Computational notebook: variants of an 85-residue minibinder against a bacterial HEPN domain-containing protein

The target was a HEPN domain-containing protein from bacteria; the sequence used may be one domain of it.

Target sequence: MKHNDKNKAALIQYRIEQANNTIETVLLLIENDKYNAAVNRIYYGMFYILLAIAVKTGFETSKHQQLIGWFNKTFIKEDILPKRFGKTISQVFKSRQISDYEAFVEFEKKEVLQLFEDMKDFIKTLEEYLKNN

Starting binder sequence: SLIDRMSPLQRERMIQLRQALPNVLQEARDSGGMSRERRERILIRLEYIQMQINQVEFGEDPRANSGLFRQLIEEERAARRRAQQ

Structure prediction before any mutation:
């Protein structure tokens, strides 16, 4: 796919843009006390930047578990990215499933603010990885 | 790539959703002087657009049964009924 290199670069930039727009969405949701929705968007922001990494490396999937497993195997297990990010994505994925499953399960602001800091760290570091590799 | 697997109809919908998203984000940024109810409606629209993008791109909607998404669907259905006659 020789248009693929141009399309690939465009898709990577789209995924980075999605991740950064999602950071802004999370801030707005937290400011308006929409904590369960914020947790869902925290996960998706991290998912989008992982998709950007996947596009760069030629790995393709639309399945959440496959992407996370690939990330852990390829980057975390091999010490290419800090081990904390394997824990972060696993924790946020579980929290997102809880948020999606039960409308009556409420996340507290303090928990969401910590997850949001973890999200920003994750996205910033992976975006820097994309720029340098 | 995932984008290459979209039907022409899905690509058209993605273009519309991607064009709408910046406008709703900006409306949300500018909503500080509005009532909480008006801000909430803007946030619901923002979430709706993002959920629709997820649905088109991945075929999944992990929030299909969330209270926020259900509220949006019911408001949309009510608006259509009012417009019917």
């Amino acid at each position: 796919m020789k248009h693929n290199d141009k399309n690939k670069a465009a898709l990577i930039q789209y995924r980075i843009e999605q991740a950064n727009n999602t950071i802004e969405t999370v801030l707005l949701l937290i400011e308006n006390d929409k904590y369960n929705a914020a947790v869902n968007r925290i996960y998706y922001g991290m998912f989008y930047i992982l998709l950007a990494i996947a596009v760069k490396t030629g790995f393709e999937t639309s399945k959440h578990q496959q992407l996370i497993g690939w990330f852990n195997k390829t980057f975390i297990k091999e010490d290419i990215l800090p081990k904390r990010f394997g824990k972060t994505i696993s924790q946020v994925f579980k929290s997102r499933q809880i948020s999606d499953y039960e409308a009556f399960v409420e996340f507290e602001k303090k928990e969401v603010l910590q997850l949001f800091e973890d999200m920003k760290d994750f996205i910033k570091t992976l975006e820097e990885y994309l720029k340098n590799n | 790539s995932l984008i290459d697997r979209m039907s022409p109809l899905q690509r058209e919908r993605m273009i519309q959703l991607r064009q709408a998203l910046p406008n709703v984000l900006q409306e949300a940024r500018d909503s500080g002087g509005m009532s909480r109810e008006r801000r909430e409606r803007i946030l619901i629209r923002l979430e709706y657009i993002q959920m629709q993008i997820n649905q088109v791109e991945f075929g999944e909607d992990p929030r299909a049964n969330s209270g926020l998404f259900r509220q949006l669907i019911e408001e949309e259905r009510a608006a259509r009924r009012r417009a019917q006659q």

Every structure and every effect on binding below was computed, the latter from a structure prediction model's judgement of the interface; nothing was measured.

The starting binder was modelled as three helices lying against a mostly helical face of the target. From helix 1, R18 packed on the target's Y14, L25 on its N21, and R29 paired with its E24. Helix 2 supplied most of the contacts: E40 paired with the target's K34 and E47 with its R41, L43 and L46 packed on N32 and T25, Q50 and N54 hydrogen-bonded to polar residues, E57 paired with R15, and F58 sat among F47, Y48 and L51. In the loop that followed, E60 hydrogen-bonded to the target's H64. Each variant below was built on the best design so far.

1. Entry for R to I at position 18 with N to D at position 54; relative to the best design so far, predicted binding deteriorated badly, and the variant was dropped. R18 had packed on the target's Y14 from helix 1, while N54, on helix 2, had hydrogen-bonded to R41 and Y48 and packed on Y44. The model no longer placed the binder dependably, so the contacts cannot show which mutation did the harm.

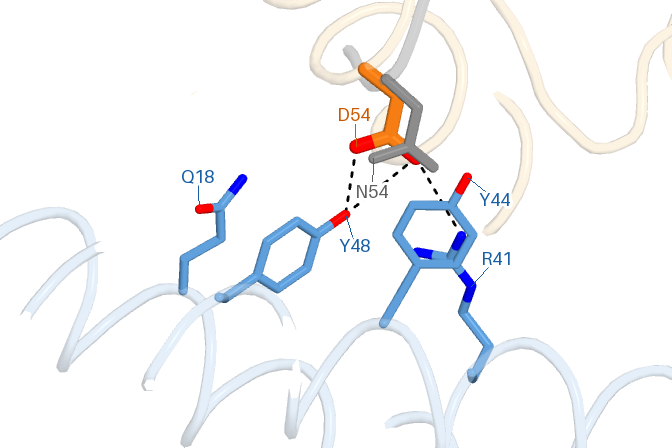
Close-up of N to D at position 54, with the old side chain gray, the new one orange and the target's Q18, R41, Y44 and Y48 blue. Throughout, dashed lines are the polar contacts of just the one model drawn; the text goes by what most predictions agree on, which may be fewer bonds.

2. With L to I at position 25 and Q to R at position 50, the binder's engagement with the target was likely severely impaired; the best design so far stood. L25 had packed on the target's N21, and Q50 had hydrogen-bonded to T25 while packing on T25 and R41. No dependable placement was predicted here either. One possible reason is that R50 brought a second positive charge towards the target's R41, but L25I was changed at the same time.

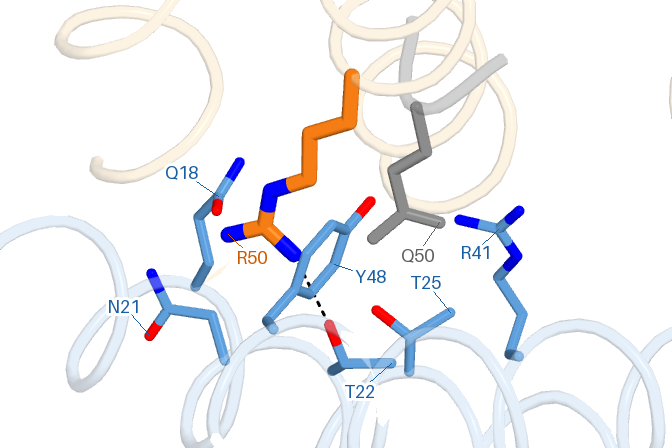
Close-up of Q to R at position 50, with the target's Q18, N21, T22, T25, R41 and Y48.

3. Predicted affinity for the target after E to L at position 40 and A to R at position 64: improved, making this the best design so far. On helix 2, E40 had formed a salt bridge with the target's K34, and L40 kept only a marginal contact there. On helix 3, A64 had touched nothing steadily, whereas R64 paired with the target's D100 and hydrogen-bonded to and packed on Y101, despite lying near the like-charged R96. The new contacts at position 64 probably outweighed the lost salt bridge, though the two mutations were not separated.

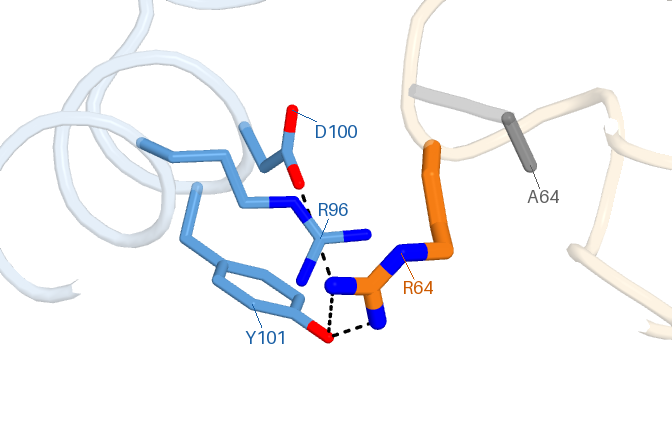
Close-up of A to R at position 64, with the target's R96, D100 and Y101.

4. Entry for M to I at position 14 with L to I at position 72; relative to the best design so far, predicted binding deteriorated, and the variant was set aside. M14, on helix 1, had made only a slight contact with the target's Y14. L72, on helix 3, had packed on K34, and I72 did not. Isoleucine's different shape may have suited that spot less well; Q71 picked up packing on K34, but this did not rescue the prediction.

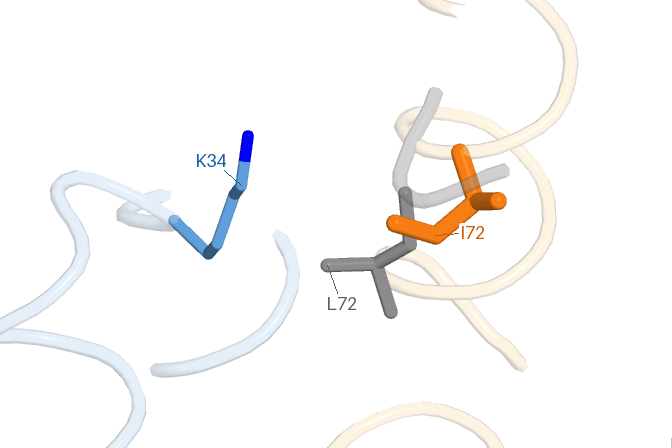
Close-up of L to I at position 72, with the target's K34.

5. With R to D at position 29 and E to H at position 75, the binder's engagement with the target was likely severely impaired, and neither mutation was kept. R29, on helix 1, had packed on and paired with the target's E24; E75, on helix 3, had paired with K34. The binder lost any dependable predicted placement. D29 would have set a negative charge facing E24, a plausible cause, but the shared change at position 75 leaves it unproven.

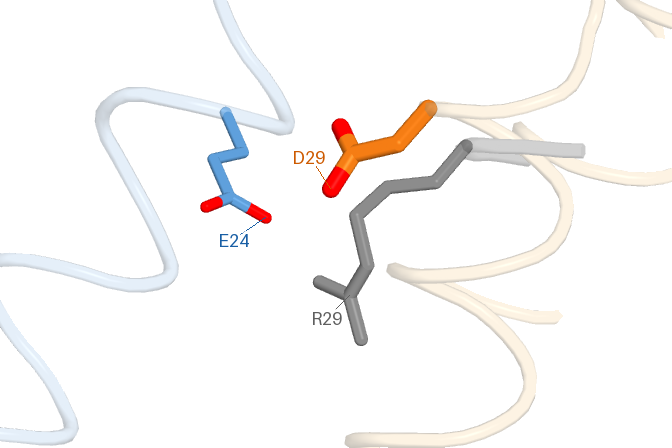
Close-up of R to D at position 29, with the target's E24.

6. Predicted affinity for the target after E to V at position 47 and S to A at position 66: improved, and both mutations were carried forward. E47, in the middle of helix 2, had formed a salt bridge with the target's R41; V47 packed on L29 instead. Position 66, on helix 3, had no steady contact before or after. A small greasy side chain probably suited L29 well enough to repay the lost charge pair. N65 also gained a hydrogen bond to the target's N40, and the share owed to S66A is unknown.

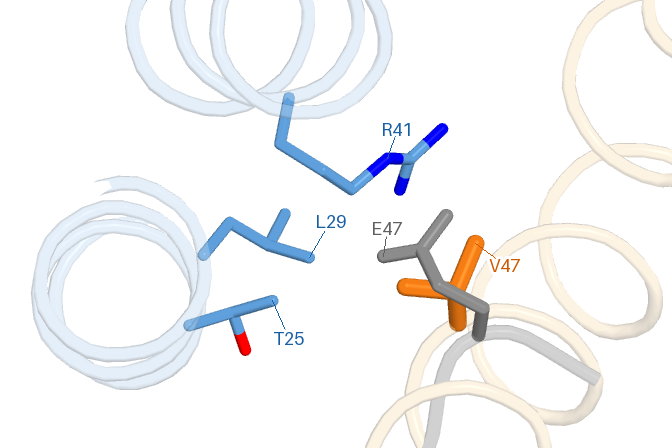
Close-up of E to V at position 47, with the target's T25, L29 and R41.

7. Entry for L to R at position 40 with E to L at position 60; relative to the best design so far, predicted binding deteriorated badly, and the variant was rejected. L40 had packed on the target's K34, and R40 put a like charge beside it. In the loop, E60 had hydrogen-bonded to Y44 and H64 and paired with R96; L60 only packed on Y44. Both changes probably hurt, one by repulsion and the other by lost polar contacts, but their shares cannot be divided.

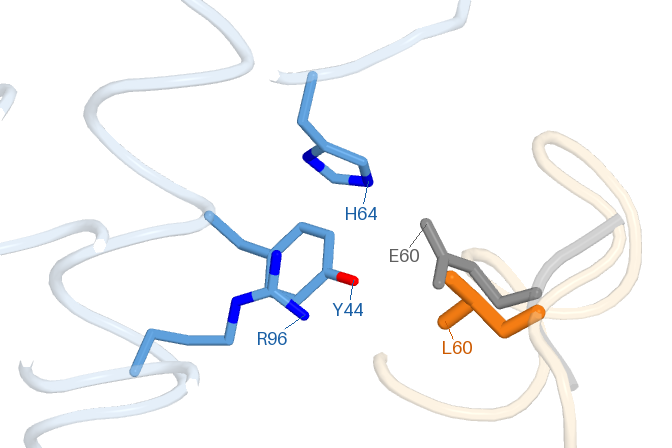
Close-up of E to L at position 60, with the target's Y44, H64 and R96.

8. With R to A at position 70, the binder's engagement with the target was likely preserved, neither better nor worse, so the best design so far stayed in place. This helix 3 residue had no steady contact with the target as arginine or as alanine. Removing a side chain that touched nothing would be expected to matter little.

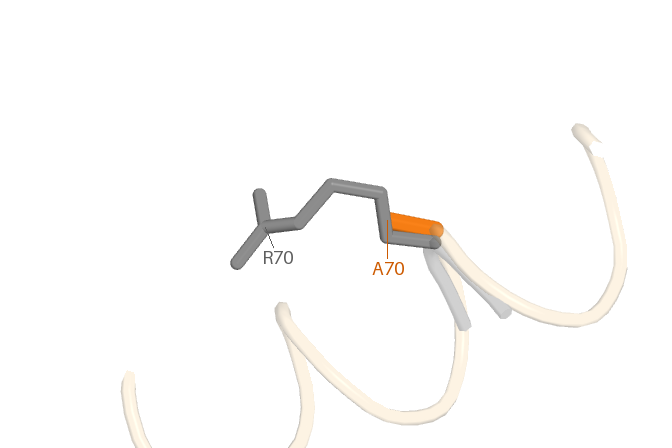
Close-up of R to A at position 70, where no target residue is close enough to be drawn.

9. Predicted affinity for the target after Q to E at position 50: about unchanged, and Q50 was retained. E50 kept the hydrogen bond to the target's T25 and the packing on T25 and R41, and added a salt bridge with R41. The binder's N65, however, lost its hydrogen bond to N40, which may have offset the gain.

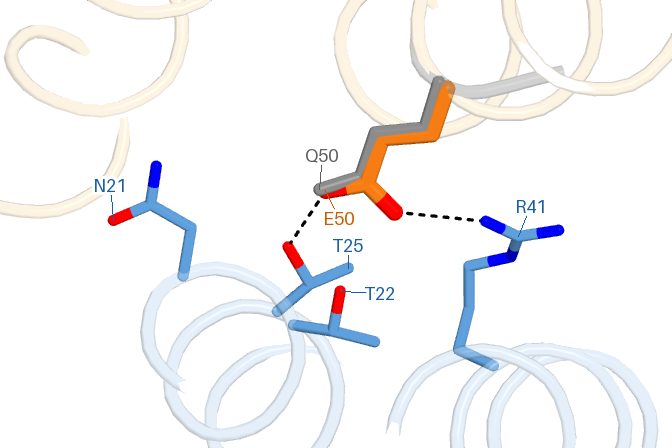
Close-up of Q to E at position 50, with the target's N21, T22, T25 and R41.

10. Entry for L to M at position 25 with E to D at position 60; relative to the best design so far, predicted binding persisted about unchanged, and neither mutation was adopted. M25 packed on the target's N21 and E24 just as L25 had. D60 kept the hydrogen bonds to Y44 and H64 but lost the salt bridge with R96, perhaps because aspartate is shorter. Both replacements preserved the general character of the original side chain.

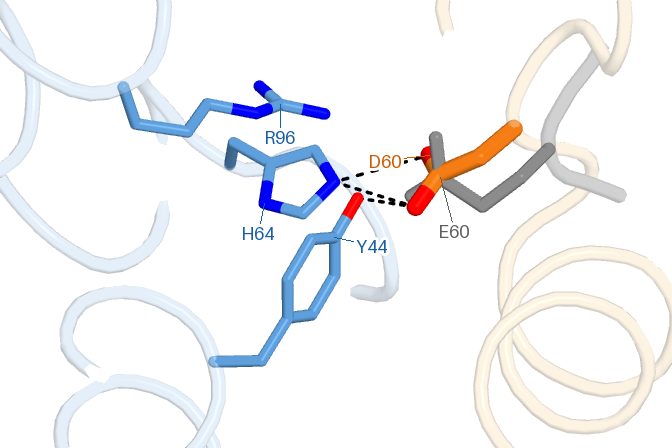
Close-up of E to D at position 60, with the target's Y44, H64 and R96.

11. With R to W at position 36, the binder's engagement with the target was likely preserved at about the same level, and R36 remained. At the start of helix 2, R36 had sat near the like-charged K34 of the target. W36 removed that clash of charge but made only faint contact with N32 and K34, so the large aromatic ring probably found little to pack against.

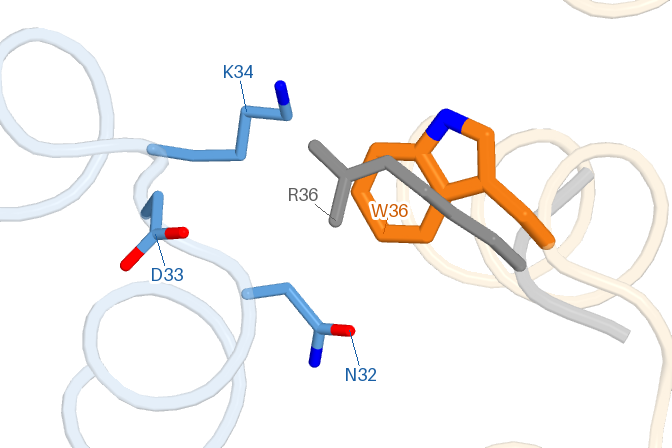
Close-up of R to W at position 36, with the target's N32, D33 and K34.

12. Predicted affinity for the target after L to A at position 21 and E to P at position 75: about unchanged, so the best design so far was kept. L21 had made only slight contact with the target's N21, and A21 made none. P75 gave up the packing and salt bridge that E75 had made with K34. Elsewhere, R18 gained a hydrogen bond to Y14 while R39 lost one to N32. The pair of mutations was tolerated, which suggests that the E75 salt bridge contributed little.

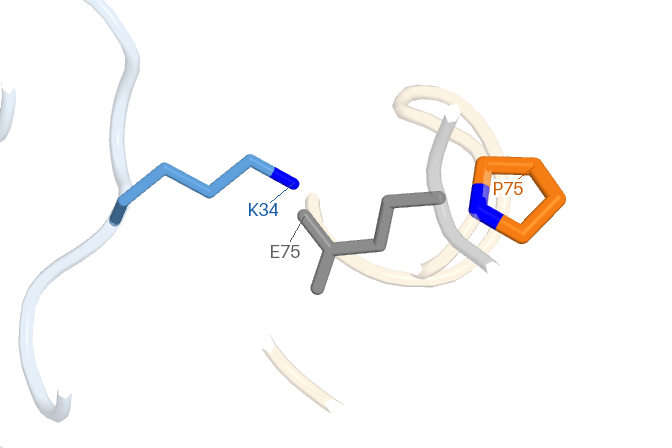
Close-up of E to P at position 75, with the target's K34.

13. Entry for F to K at position 58 with L to E at position 72; relative to the best design so far, predicted binding deteriorated badly, and the variant was discarded. Near the end of helix 2, F58 had packed on the target's R15, F47, Y48 and L51; K58 kept only F47 and L51. On helix 3, E72 gained a salt bridge with K34 but lost L72's packing on A37. A charged lysine probably suited the aromatic and greasy pocket poorly, though the loss was shared with position 72.

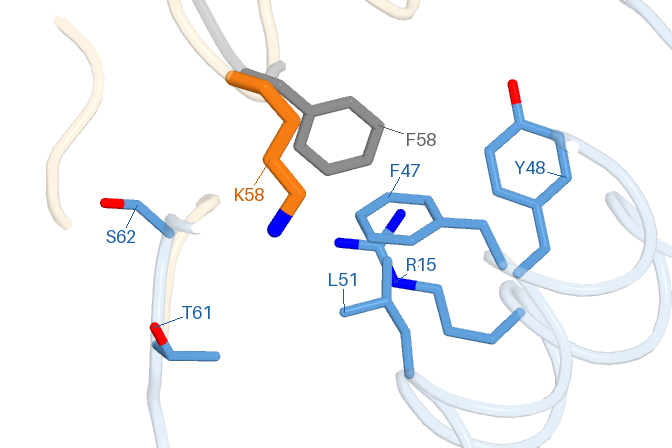
Close-up of F to K at position 58, with the target's R15, F47, Y48, L51, T61 and S62.

14. With E to M at position 60 and L to V at position 72, the binder's engagement with the target was likely impaired, and the best design so far was unchanged. M60 lost every steady contact that E60 had made with the target's Y44, H64 and R96, and V72 lost L72's packing on K34 and A37. Methionine could not replace the acid's charge, and valine is smaller than leucine; either loss could have contributed.

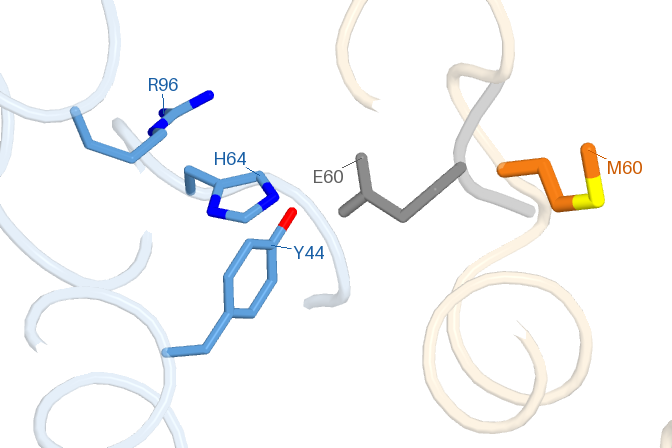
Close-up of E to M at position 60, with the target's Y44, H64 and R96.

15. Predicted affinity for the target after E to L at position 76: improved, and this variant became the best design so far. Position 76, on helix 3, had no steady target contact with either side chain, and no other contact changed. The contacts therefore do not explain the gain.

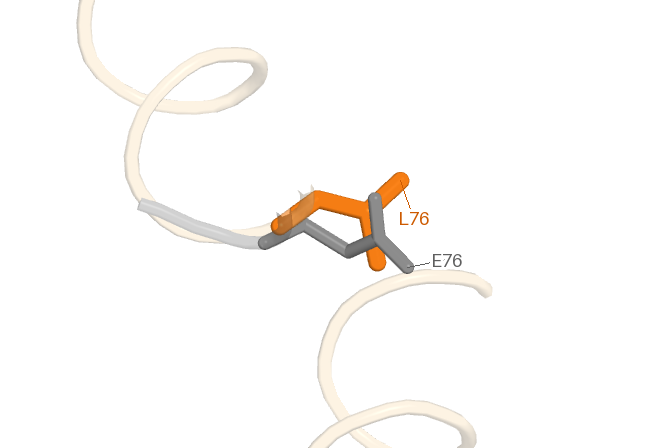
Close-up of E to L at position 76, where no target residue is close enough to be drawn.

16. Entry for R to E at position 38; relative to the best design so far, predicted binding persisted about unchanged, and R38 was kept. This helix 2 residue had no steady contact with the target before or after. Even a full reversal of charge mattered little, probably because no partner was near, although R64 lost some packing on the target's D100.

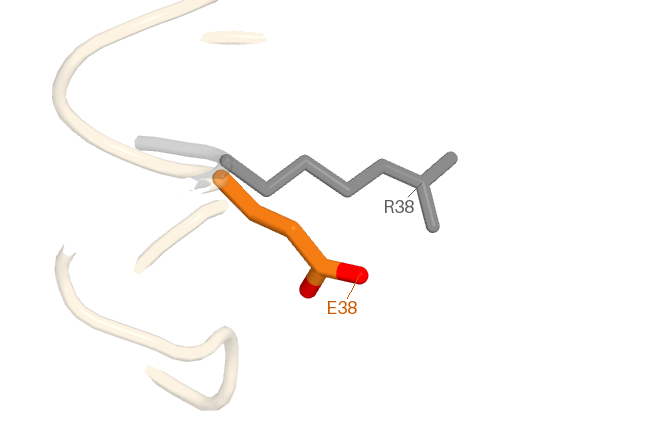
Close-up of R to E at position 38, where no target residue is close enough to be drawn.

17. With R to L at position 18 and N to D at position 54, the binder's engagement with the target was likely preserved, with no clear gain, so neither mutation was carried forward. L18 still packed on the target's Y14. D54 still packed on Y44 and hydrogen-bonded to Y48, and exchanged its hydrogen bond with R41 for a salt bridge. An acid beside R41 was evidently compatible with the predicted interface. Variant 1 had the same N54D, which puts suspicion on its I18, although the background had since changed.

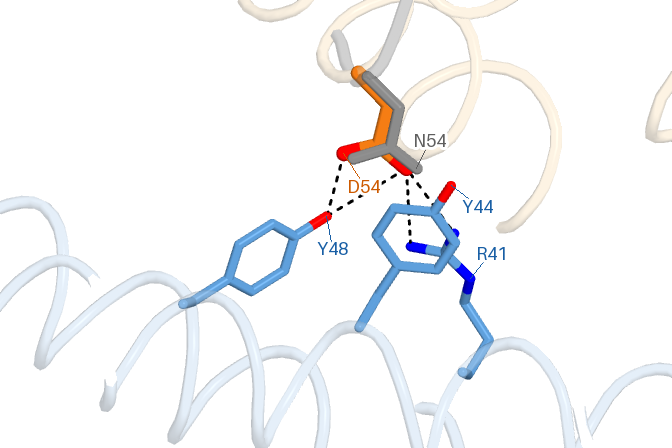
Close-up of N to D at position 54, with the target's R41, Y44 and Y48.

18. Predicted affinity for the target after R to E at position 39: reduced, and the best design so far stood. On helix 2, R39 had hydrogen-bonded to the target's N32; E39 lost that bond and lay near the like-charged E31. Repulsion there probably contributed. V47 also lost its packing on L29, and E60 its hydrogen bond to H64.

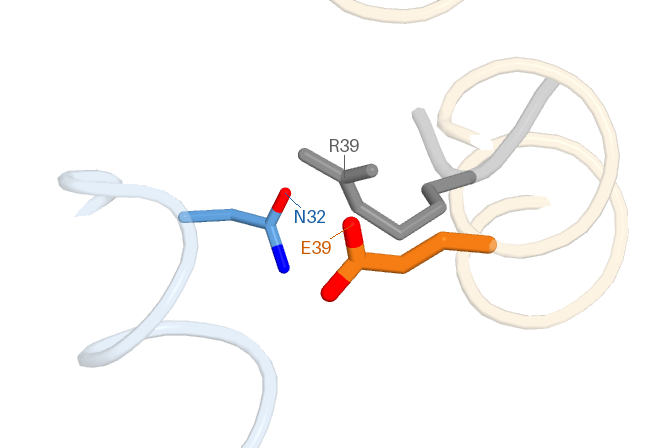
Close-up of R to E at position 39, with the target's N32.

19. Entry for A to V at position 28 with F to S at position 58; relative to the best design so far, predicted binding deteriorated badly, and the variant was not kept. A28, on helix 1, had only brushed the target's L28, while F58 had packed on F47, Y48 and L51. The model gave no dependable placement. Small, polar serine could not fill the space of a phenylalanine, a likely cause, though A28V was not tested alone.

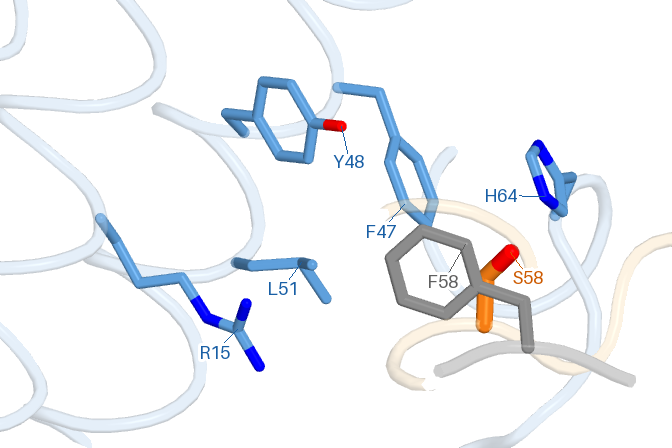
Close-up of F to S at position 58, with the target's R15, F47, Y48, L51 and H64.

The best design overall was variant 15, which carried E40L, E47V, A64R, S66A and E76L. Its predicted binding was far better than that of the starting binder.

Final binder sequence: SLIDRMSPLQRERMIQLRQALPNVLQEARDSGGMSRERRLRILIRLVYIQMQINQVEFGEDPRRNAGLFRQLIEELRAARRRAQQ

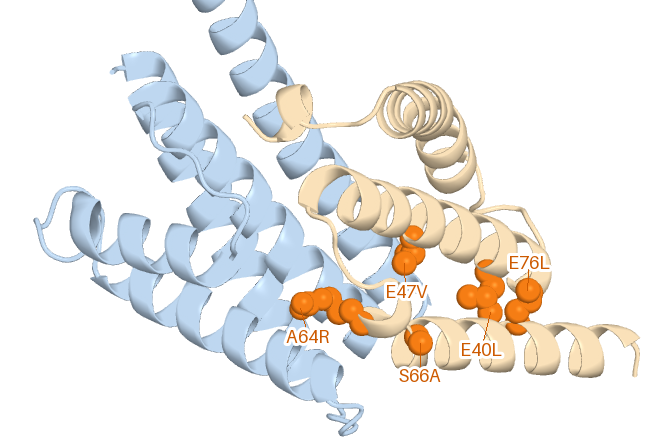
The whole final complex, with the target pale blue, the binder pale orange and the side chains that differ from the start as orange spheres.

What this target wants from a binder, as far as the predictions go, is a greasy and polar helix 2 flanked by well-matched charges. They favor a large aromatic at position 58, against the target's F47, Y48 and L51; lysine and serine both accompanied large losses, each alongside another mutation. Around K34, they favor leucine at positions 40 and 72 and warn against arginine at 40. At position 47, a small greasy side chain facing L29 seems preferable to a salt bridge with R41.

Near R41, positions 50 and 54 accept neutral polar or acidic side chains, while arginine at 50 is a risk. Position 60 should stay acidic to serve Y44 and H64, since aspartate was tolerated but leucine and methionine came with losses. Arginine is favored at position 39, near N32 and E31, and at 64, near D100; at 29 it matches E24. Position 18 should keep packing on Y14, which arginine and leucine both did. Positions 38 and 70 appear free to vary, and the benefit of leucine at 76 remains unexplained. Above all, the predictions advise against placing a charge beside its like on the target or a polar group in the pocket around F58.